The target is the autoproteolytic subunit of translesion error-prone DNA polymerase V from a Chitinophagaceae bacterium: MNTPLPDFQSIGSVSAGFPSPAADYAEEDIDLKKYLQPNPTSIYLARVKGDSMVNAHIPNDSIVVIDKSIKAKNNSIVVATLNGERLIKTYVQTHAGTFLEPSNPSYVPIRIDEDTDFSIWGVVTHVIVKLQQ

The starting binder is an antibody Fv, with its heavy and light chains each numbered sequentially: VH: DVQLQESGPSLVKPSQTLSLTCSVTGDSVSSGYWSWIRKFPGNRLEYMGYVYYNGVRLYNPSLKSRISITRDTSKNQYYLDLNSVTTEDTATYYCANGLFNYWGQGTLVTVSA VL: DIVLTQSPATLSVTPGNSVSLSCRASQSVRIWVHWYQQKSHESPRLLIKAASTLASGIPSRFSGSGSGTDFTLSINSVETEDFGMYFCQQLMGPGYTFGGGTKLEIK

Computed backbone of the complex, before any changes:
Amino acid sequence: MNTPLPDFQSIGSVSAGFPSPAADYAEEDIDLKKYLQPNPTSIYLARVKGDSMVNAHIPNDSIVVIDKSIKAKNNSIVVATLNGERLIKTYVQTHAGTFLEPSNPSYVPIRIDEDTDFSIWGVVTHVIVKLQQ
Amino acid sequence: DVQLQESGPSLVKPSQTLSLTCSVTGDSVSSGYWSWIRKFPGNRLEYMGYVYYNGVRLYNPSLKSRISITRDTSKNQYYLDLNSVTTEDTATYYCANGLFNYWGQGTLVTVSA
Amino acid sequence: DIVLTQSPATLSVTPGNSVSLSCRASQSVRIWVHWYQQKSHESPRLLIKAASTLASGIPSRFSGSGSGTDFTLSINSVETEDFGMYFCQQLMGPGYTFGGGTKLEIK
């Protein structure tokens, strides 16, 4: 017999900009389990190593939530396998070809062509960043 | 500090293979991208291609049938081979890292009989 | 496939004045244009990464803007050491093509 995990508590919304004193509506509680894992059999977590996605708000040592059930489309952030290496990039499709694009100007896009051992493992849906210690 | 240095022949006869070496210090060719670029008379630059550390290569389509870029991690060098050269391949050849922030000094290669 | 057209081919300027150099791509390259300076008998020098990011060690009088097909390199208050050739390069399409260059020369 297992004790269920406790629910997360929510305080509603907090302002991160200019306050609006005329706003008067109720916010729904935050259910972290439902928010992160709508389909738990397809959801995986991975820790990010490196900074090539930092301008997409995915810094080094963050945790990404990956959904294998979502089909990647243009501009999806994906976890992909490229010649046996697992990496996180933006999946970009153009008339000039298919690319794995970084979100950091200190890196360059990686072109995917017919000689490349490439597969998309899953689509990144969320990032979790620890802000304290 | 990263440094790149081209070496090889300054004169090659038509129909032969142009072979150049880039020696790298301050970084390892076993990581990142390693590129070749050339500059023709008249100030026209052409990207030739790269080798990526995991063995992936990208070549300019105009050169794909006759270019090969390889590396030797034990010597920390990478190489350009350009087959079947003509006088139109006369250019200054540069090696550069994949971020293009470090370039070799360039080496002029003349193709003539 | 992707052609970069730089204009003007030559730009004459008195030191202290500001200039803008154009690079137009035949297809969208999103933000993936680099800008280079090349002086006589020197290797290319990276100025701007990904349309607008200033490369390390480059003076703040250089700036870049644009996305898609239209890109601009601006030099605020040109100095005598800025004269030389300027090239754009795209890093999205096959061949990572360069533009034909703009020569910046003293007026």
């Amino acid at each position: 017999m297992n004790t269920p995990l406790p629910d997360f508590q929510s305080i509603g919304s907090v302002s991160a900009g200019f306050p609006s004193p005329a706003a008067d509506y109720a916010e729904e509680d935050i259910d972290l389990k439902k928010y992160l894992q709508p389909n738990p059999t397809s959801i995986y977590l991975a820790r990010v190593k490196g900074d090539s996605m930092v301008n997409a708000h995915i810094p080094n040592d963050s945790i990404v939530v990956i959904d294998k059930s979502i089909k990647a489309k243009n501009n999806s952030i994906v976890v992909a396998t490229l010649n046996g290496e697992r990496l996180i990039k933006t999946y970009v499709q153009t008339h000039a070809g298919t690319f794995l694009e970084p979100s950091n100007p200190s890196y360059v896009p990686i072109r995917i062509d017919e000689d490349t051992d490439f597969s998309i493992w899953g689509v990144v849906t969320h990032v979790i960043v620890k802000l304290q210690q | 500090d990263v440094q790149l240095q081209e070496s090889g022949p300054s004169l090659v006869k038509p129909s032969q293979t142009l072979s150049l070496t880039c020696s790298v210090t301050g970084d390892s060719v076993s990581s990142g991208y390693w590129s070749w670029i050339r500059k023709f008379p008249g100030n026209r630059l052409e990207y030739m291609g790269y080798v990526y550390y995991n063995g992936v290569r990208l070549y300019n389509p105009s050169l794909k049938s006759r270019i090969s870029i390889t590396r030797d991690t034990s010597k920390n060098q990478y190489y350009l081979d350009l087959n079947s050269v003509t006088t139109e391949d006369t250019a200054t050849y540069y090696c550069a890292n994949g971020l293009f922030n470090y370039w070799g000094q360039g080496t002029l290669v003349t193709v003539s009989a | 496939d992707i052609v970069l057209t730089q204009s003007p081919a030559t730009l004459s300027v008195t030191p202290g004045n500001s200039v803008s150099l154009s690079c137009r791509a035949s297809q969208s390259v999103r933000i993936w244009v680099h800008w280079y300076q090349q002086k006589s008998h020197e290797s290319p020098r990276l100025l701007i990464k990904a349309a607008s990011t200033l490369a390390s060690g480059i003076p703040s009088r250089f700036s870049g803007s644009g996305s898609g097909t239209d890109f601009t390199l601006s030099i605020n208050s040109v100095e005598t050491e800025d004269f030389g050739m300027y090239f754009c390069q795209q890093l999205m399409g096959p061949g990572y093509t360069f533009g034909g260059g703009t020569k910046l020369e003293i007026k």

The site centres on a target loop running from Pro102 to Arg111. Leu82, Asn83 and Glu85 flank it near the heavy chain, and Val92, Phe99 and Glu101 near the light chain. However plausible they seem, all the structures and binding effects here are computed, not measured. Each round changes the incumbent, the best design so far.

What happens with glutamine in place of heavy Leu99, which rests against target Ser106, and isoleucine in place of light Trp32, which hydrogen-bonds to target Glu101 and lies against Pro102 and Pro109? The design ranks far worse, and no reliable pose emerges. Isoleucine has neither tryptophan's broad ring nor its hydrogen-bond donor, a likely cost, though the glutamine may share the blame.

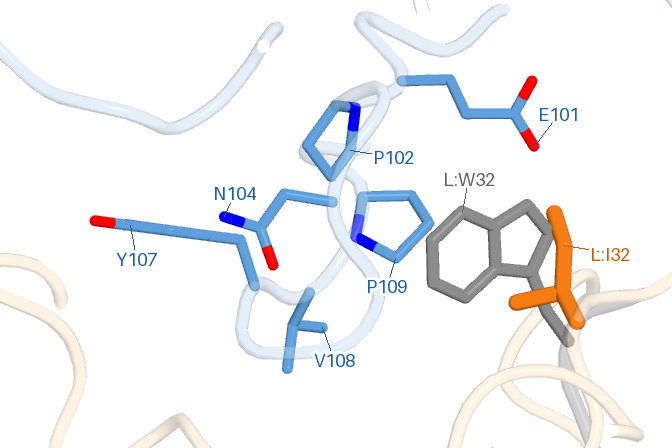
Isoleucine (new, orange) in place of light Trp32 (old, gray), with target residues in blue, including Glu101, Pro102 and Pro109. Throughout, dashed lines are the polar contacts of just the one model drawn; some don't hold up in repeat predictions, and the text doesn't count them.

Light Pro94 sits against target Arg111, and light Tyr96 hydrogen-bonds to the backbone of target Pro109. How do serine in place of Pro94 and histidine in place of Tyr96 fare? Predicted binding is improved, and this becomes the incumbent. Ser94 only grazes Arg111 and His96 has no lasting contact, but heavy Asn54 gains hydrogen bonds to target Asn83 and the Leu82 backbone. The pair may let the Fv settle differently, and neither change can be credited alone.

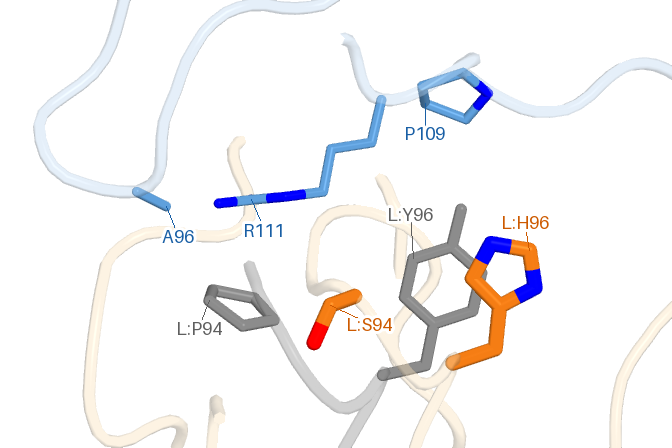
Serine and histidine in place of light Pro94 and Tyr96, near target Ala96, Pro109 and Arg111.

Heavy Leu99 now only brushes target Ser106 and Tyr107. What does threonine in its place do? Predicted binding is essentially unchanged, and leucine stays. Thr99 still skims Ser106, while the heavy Asn54 backbone loses its bond to target Asn83. So faint a contact seems to tolerate a smaller, more polar side chain.

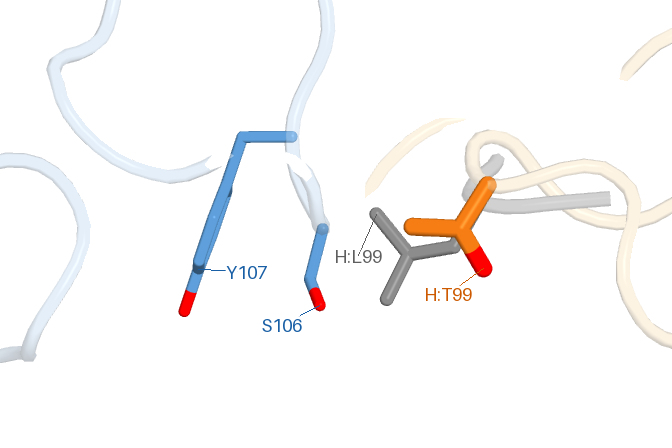
Threonine in place of heavy Leu99, beside target Ser106 and Tyr107.

Heavy Tyr52 leans on target Ile110, while heavy Asn54 bonds to target Asn83 and the Leu82 backbone. What follows from phenylalanine in place of Tyr52 and serine in place of Asn54? The pair ranks worse. Phe52 meets both Leu82 and Ile110. Ser54 keeps the backbone bond to Asn83 and touches Glu85, but the bond to Leu82 is gone. Serine's shorter reach may be the cost, as may the missing tyrosine hydroxyl.

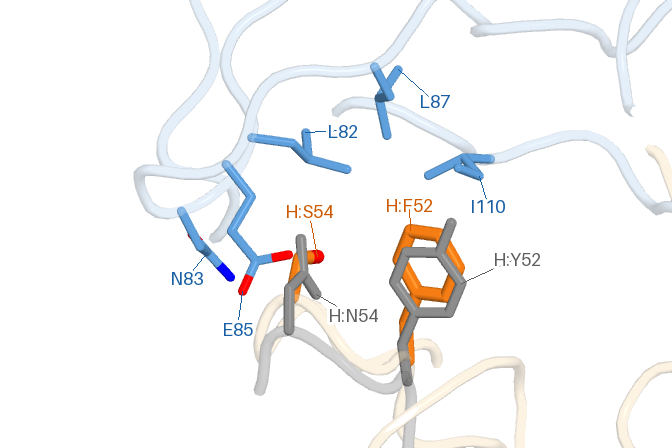
Phenylalanine and serine in place of heavy Tyr52 and Asn54, near target Leu82, Asn83, Glu85 and Ile110.

Light Ala50 lies against target Pro105. What comes of asparagine in its place? Predicted binding is sharply reduced, and the complex cannot be modelled with confidence. A methyl group suits a close fit with a proline ring, whereas a larger, polar amide probably crowds it.

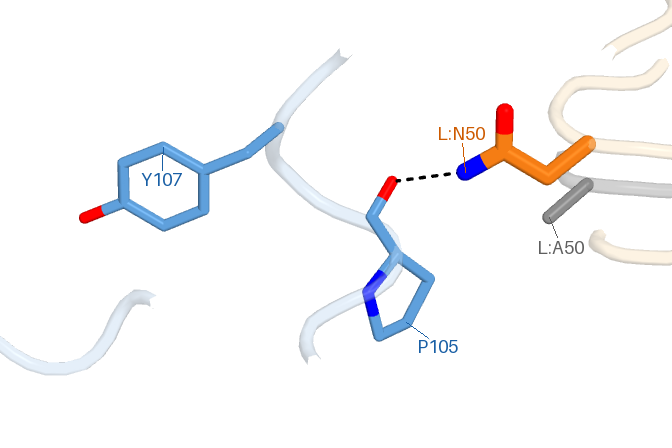
Asparagine in place of light Ala50, beside target Pro105 and Tyr107.

Light Leu54 has no regular contact with the target. Does arginine in its place matter? The design ranks better and takes over as incumbent. Arg54 also stays clear of the target, but nearby light Lys49 now presses against target Pro105. The benefit is presumably indirect, perhaps through a small shift in this light-chain loop.

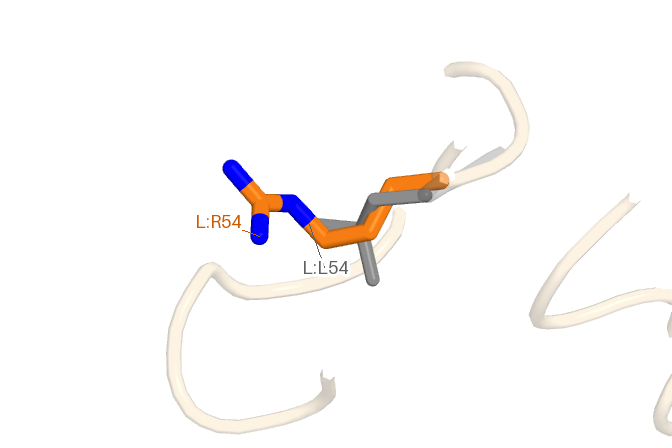
Arginine in place of light Leu54, with no target residue close enough to show.

What about glutamine in place of light Ile31, another residue without a lasting target contact? Predicted binding is reduced, so isoleucine stays. Gln31 comes just within reach of target Glu101 but forms no hydrogen bond. The contacts offer no clear explanation for the drop.

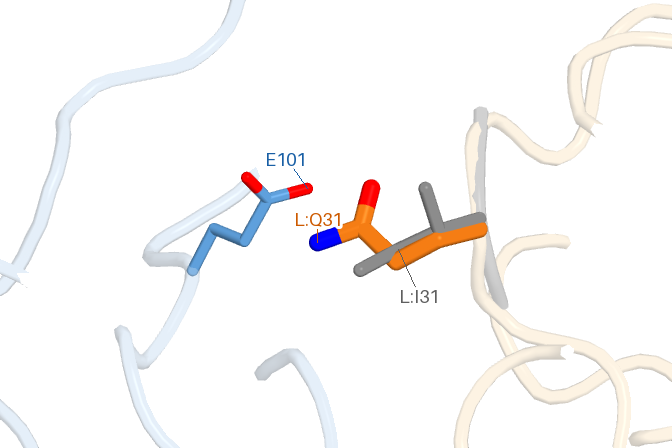
Glutamine in place of light Ile31, near target Glu101.

Heavy Tyr52 meets target Ile110, and light Leu91 meets target Val108. How does the design do with phenylalanine in place of Tyr52 and valine in place of Leu91? It ranks far worse, although both new residues keep those partners. The shorter valine may fill the space beside Val108 less well, but its effect cannot be separated from the phenylalanine's.

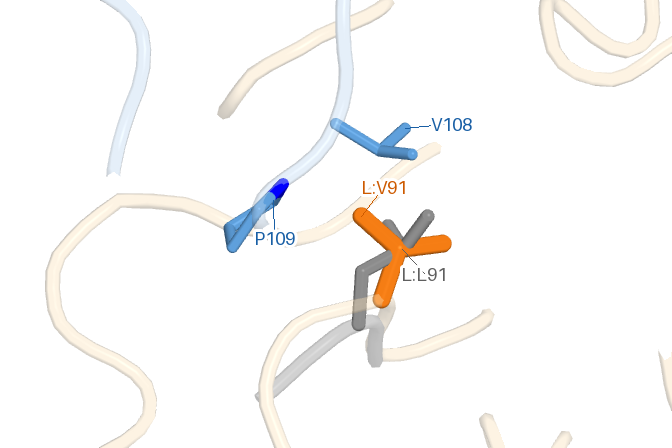
Valine in place of light Leu91, beside target Val108 and Pro109.

Suppose leucine goes in place of heavy Tyr52, next to target Ile110, and methionine in place of light Thr53, which touches target Pro105. What results? Predicted binding is reduced. Both new side chains keep the same neighbours, but light Lys49 loses contact with Pro105. The long methionine might disturb that corner, or leucine might cover Ile110 less well than a ring does.

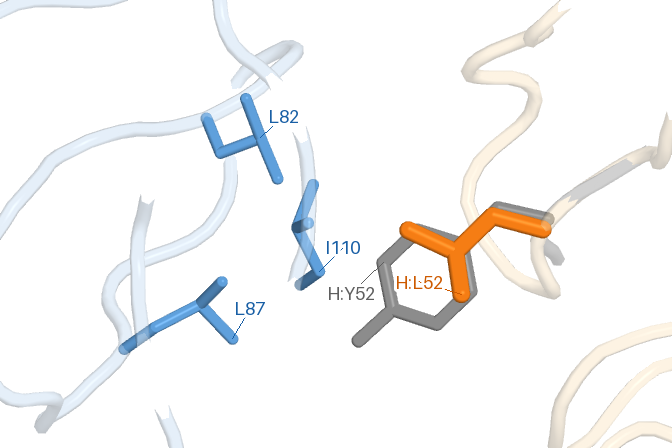
Leucine in place of heavy Tyr52, near target Leu82, Leu87 and Ile110.

Light Val33 does not engage the target. What is the effect of leucine in its place? The ranking is about the same, and the incumbent stands. Leu33 stays out of the interface too, and light Lys49 again slips off target Pro105, which suggests that this contact alone is not decisive.

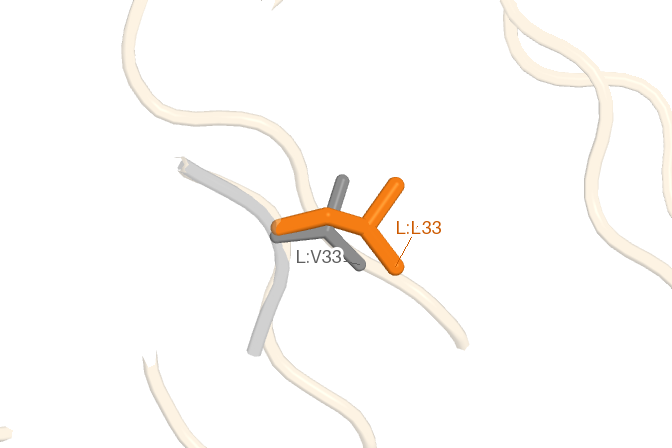
Leucine in place of light Val33, with no target residue near enough to draw.

Heavy Tyr50 grazes target Ile110 and Arg111, and heavy Tyr52 rests on Ile110. Where do asparagine in place of Tyr50 and lysine in place of Tyr52 leave the design? Predicted binding is greatly reduced. Neither new residue holds on to the target, and heavy Asn54 loses its bonds to Leu82 and Asn83. Trading the rings for polar and charged groups likely uncovers the hydrophobic Ile110 and loosens the whole loop.

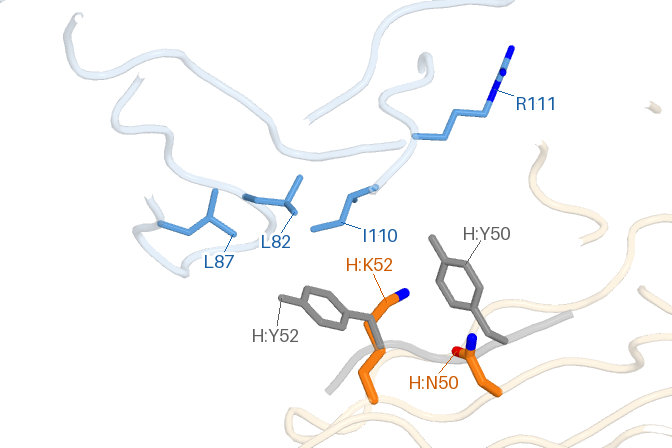
Asparagine and lysine in place of heavy Tyr50 and Tyr52, near target Leu82, Ile110 and Arg111.

And with only phenylalanine in place of heavy Tyr50, at the fringe of target Ile110 and Arg111? This ranks worse. Phe50 brushes Val108 instead, the heavy Asn54 backbone lets go of target Asn83, and light Met92 leaves target Pro109. Only a hydroxyl has been removed, so that group may help position the surrounding loops.

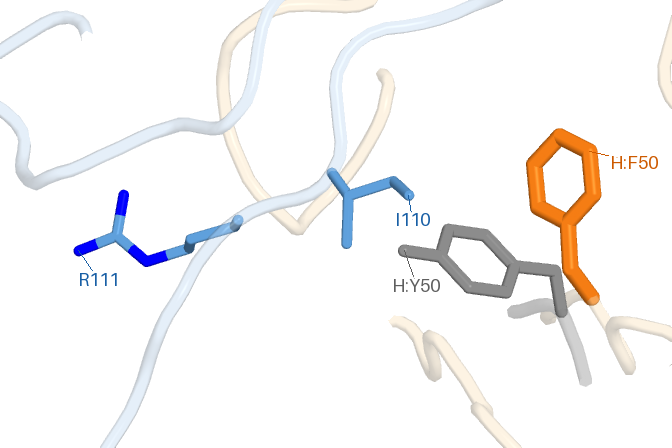
Phenylalanine in place of heavy Tyr50, near target Ile110 and Arg111.

Heavy Phe100 lightly touches target Val108, while light Ile31 has no regular partner. What do lysine in place of Phe100 and glutamine in place of Ile31 do together? Predicted binding is improved, and both enter the incumbent. Lys100 sits clear of the target, and Gln31 skims Glu101. Heavy Leu99 now nestles against target Tyr107 and Val108, and light Leu91 reaches Pro109, though heavy Asn54 loses its bond to Leu82. Since the glutamine alone ranks worse, the lysine appears to make the difference, alone or in combination, perhaps by letting its neighbours close in.

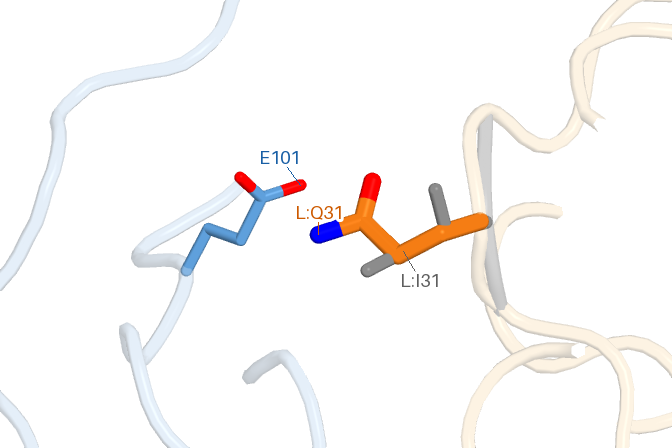
Glutamine in place of light Ile31, with target Glu101 alongside.

Heavy Gly55 is just in reach of target Asn83. How does asparagine in its place compare? Predicted binding is about level, and glycine is retained. Asn55 is equally peripheral, although heavy Asn54 regains its bond to the target Leu82 backbone. Asparagine can adopt many of the turn shapes that glycine does, which may explain the tolerance.

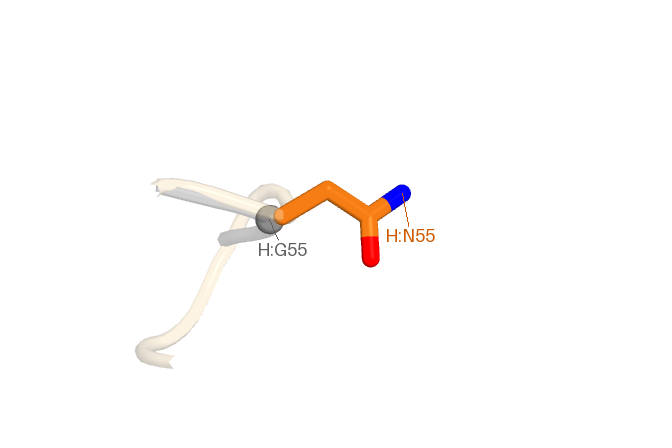
Asparagine in place of heavy Gly55, with no target residue shown at this range.

In the current incumbent, heavy Tyr50 makes glancing contact with target Val108 and Pro109. What does phenylalanine in its place do here? The design ranks far worse. Phe50 and light His96 settle against Val108, and heavy Tyr52 meets Tyr107, but heavy Tyr53 and Asn54 both lose their hydrogen bonds to target Glu85. Again the hydroxyl seems to support the wider arrangement, and the added hydrophobic contact does not compensate.

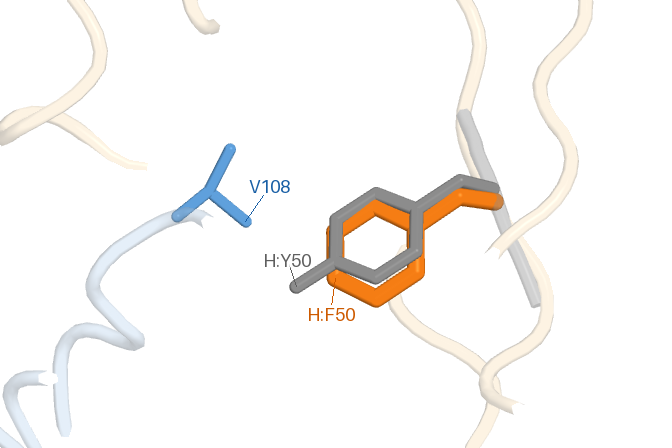
Phenylalanine in place of heavy Tyr50 near target Val108, with the old binder laid onto the new pose.

Light Ser94 grazes target Arg111. What happens with arginine in its place? Predicted binding is reduced. Arg94 forms a salt bridge with target Asp113, but it also lies against the like-charged Arg111. The backbone hydrogen bond to Arg111 passes from light Gly93 to Met92, and light Leu91 leaves Pro109. Repulsion and a displaced loop probably outweigh the salt bridge.

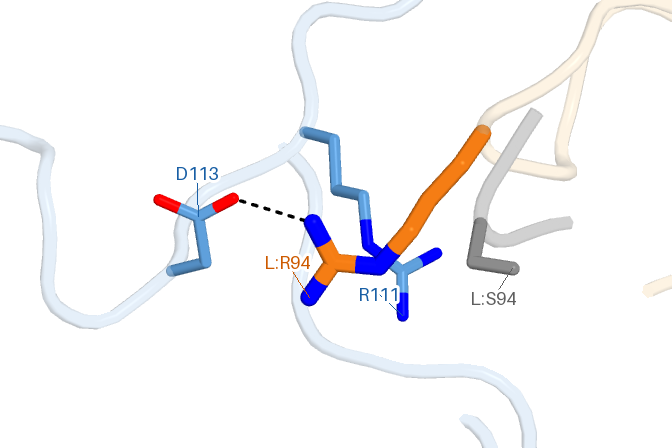
Arginine in place of light Ser94, beside target Arg111 and Asp113.

Light Met92 lies against target Phe99 and Pro109, and heavy Tyr52 against target Ile110. How do tryptophan in place of Met92 and phenylalanine in place of Tyr52 turn out? They rank worse. Trp92 adds Val92 and Glu101 to its target partners, and heavy Tyr33 bonds to the Val108 backbone. However, Phe52 drifts off the target, light Arg30 leaves Val92, light Leu91 leaves Pro109, and heavy Asn54 releases Glu85. The bulky ring may displace its neighbours, though the phenylalanine could also be responsible.

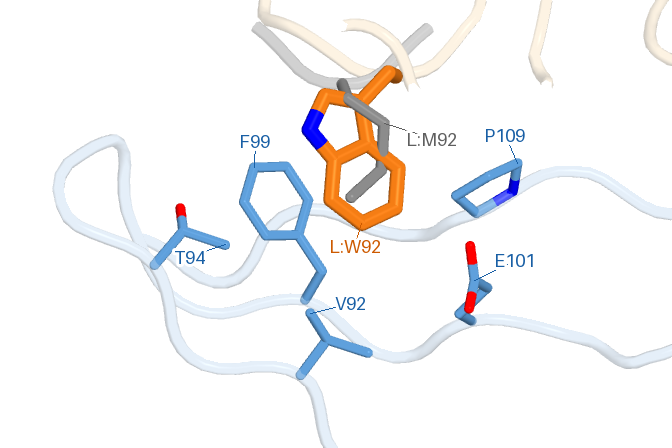
Tryptophan in place of light Met92, among target Val92, Phe99, Glu101 and Pro109.

The best design overall carries heavy Lys100 with light Gln31, Arg54, Ser94 and His96. It ranks far better than the start, with a confidently predicted interface: VH: DVQLQESGPSLVKPSQTLSLTCSVTGDSVSSGYWSWIRKFPGNRLEYMGYVYYNGVRLYNPSLKSRISITRDTSKNQYYLDLNSVTTEDTATYYCANGLKNYWGQGTLVTVSA VL: DIVLTQSPATLSVTPGNSVSLSCRASQSVRQWVHWYQQKSHESPRLLIKAASTRASGIPSRFSGSGSGTDFTLSINSVETEDFGMYFCQQLMGSGHTFGGGTKLEIK

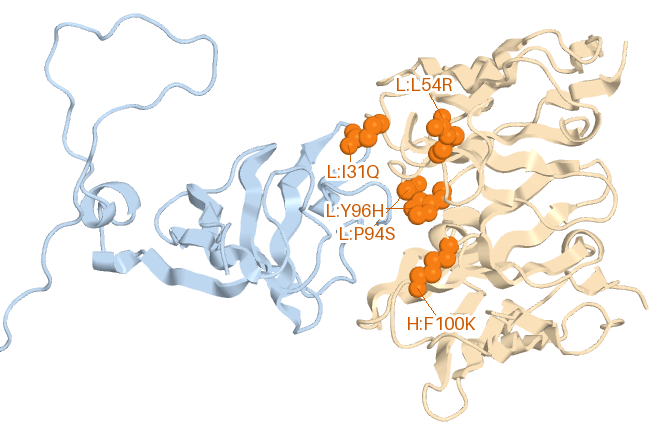
The whole final complex, with the target in pale blue, the binder in pale orange and side chains that differ from the start as orange spheres.

For this target, the predictions favor close hydrophobic cover along the central loop. Light Ala50 fits against Pro105, flanked by light Lys49 and Thr53, with the lysine also bonding to Ser106. Heavy Tyr33, heavy Leu99 and light Leu91 gather around Val108, while light Trp32 and the flexible Met92 cover Pro109. Heavy Tyr52 meets Ile110, and every design replacing it ranks worse, though always with another change present.

The acidic flanks take polar partners: heavy Tyr53 and Asn54 hydrogen-bond to target Glu85, while light Arg30 supplies a salt bridge and Trp32 a hydrogen bond to Glu101. Target Arg111 is met by heavy Leu58 and the light Gly93 backbone.

The predictions argue most clearly against a larger polar residue at light 50, a positive charge at light 94, and removing the hydroxyl of heavy Tyr50. Paired changes also caution against shrinking light Trp32 or Leu91, or enlarging Met92. The favored changes make little direct contact, and appear to help by letting other residues fit the target more closely.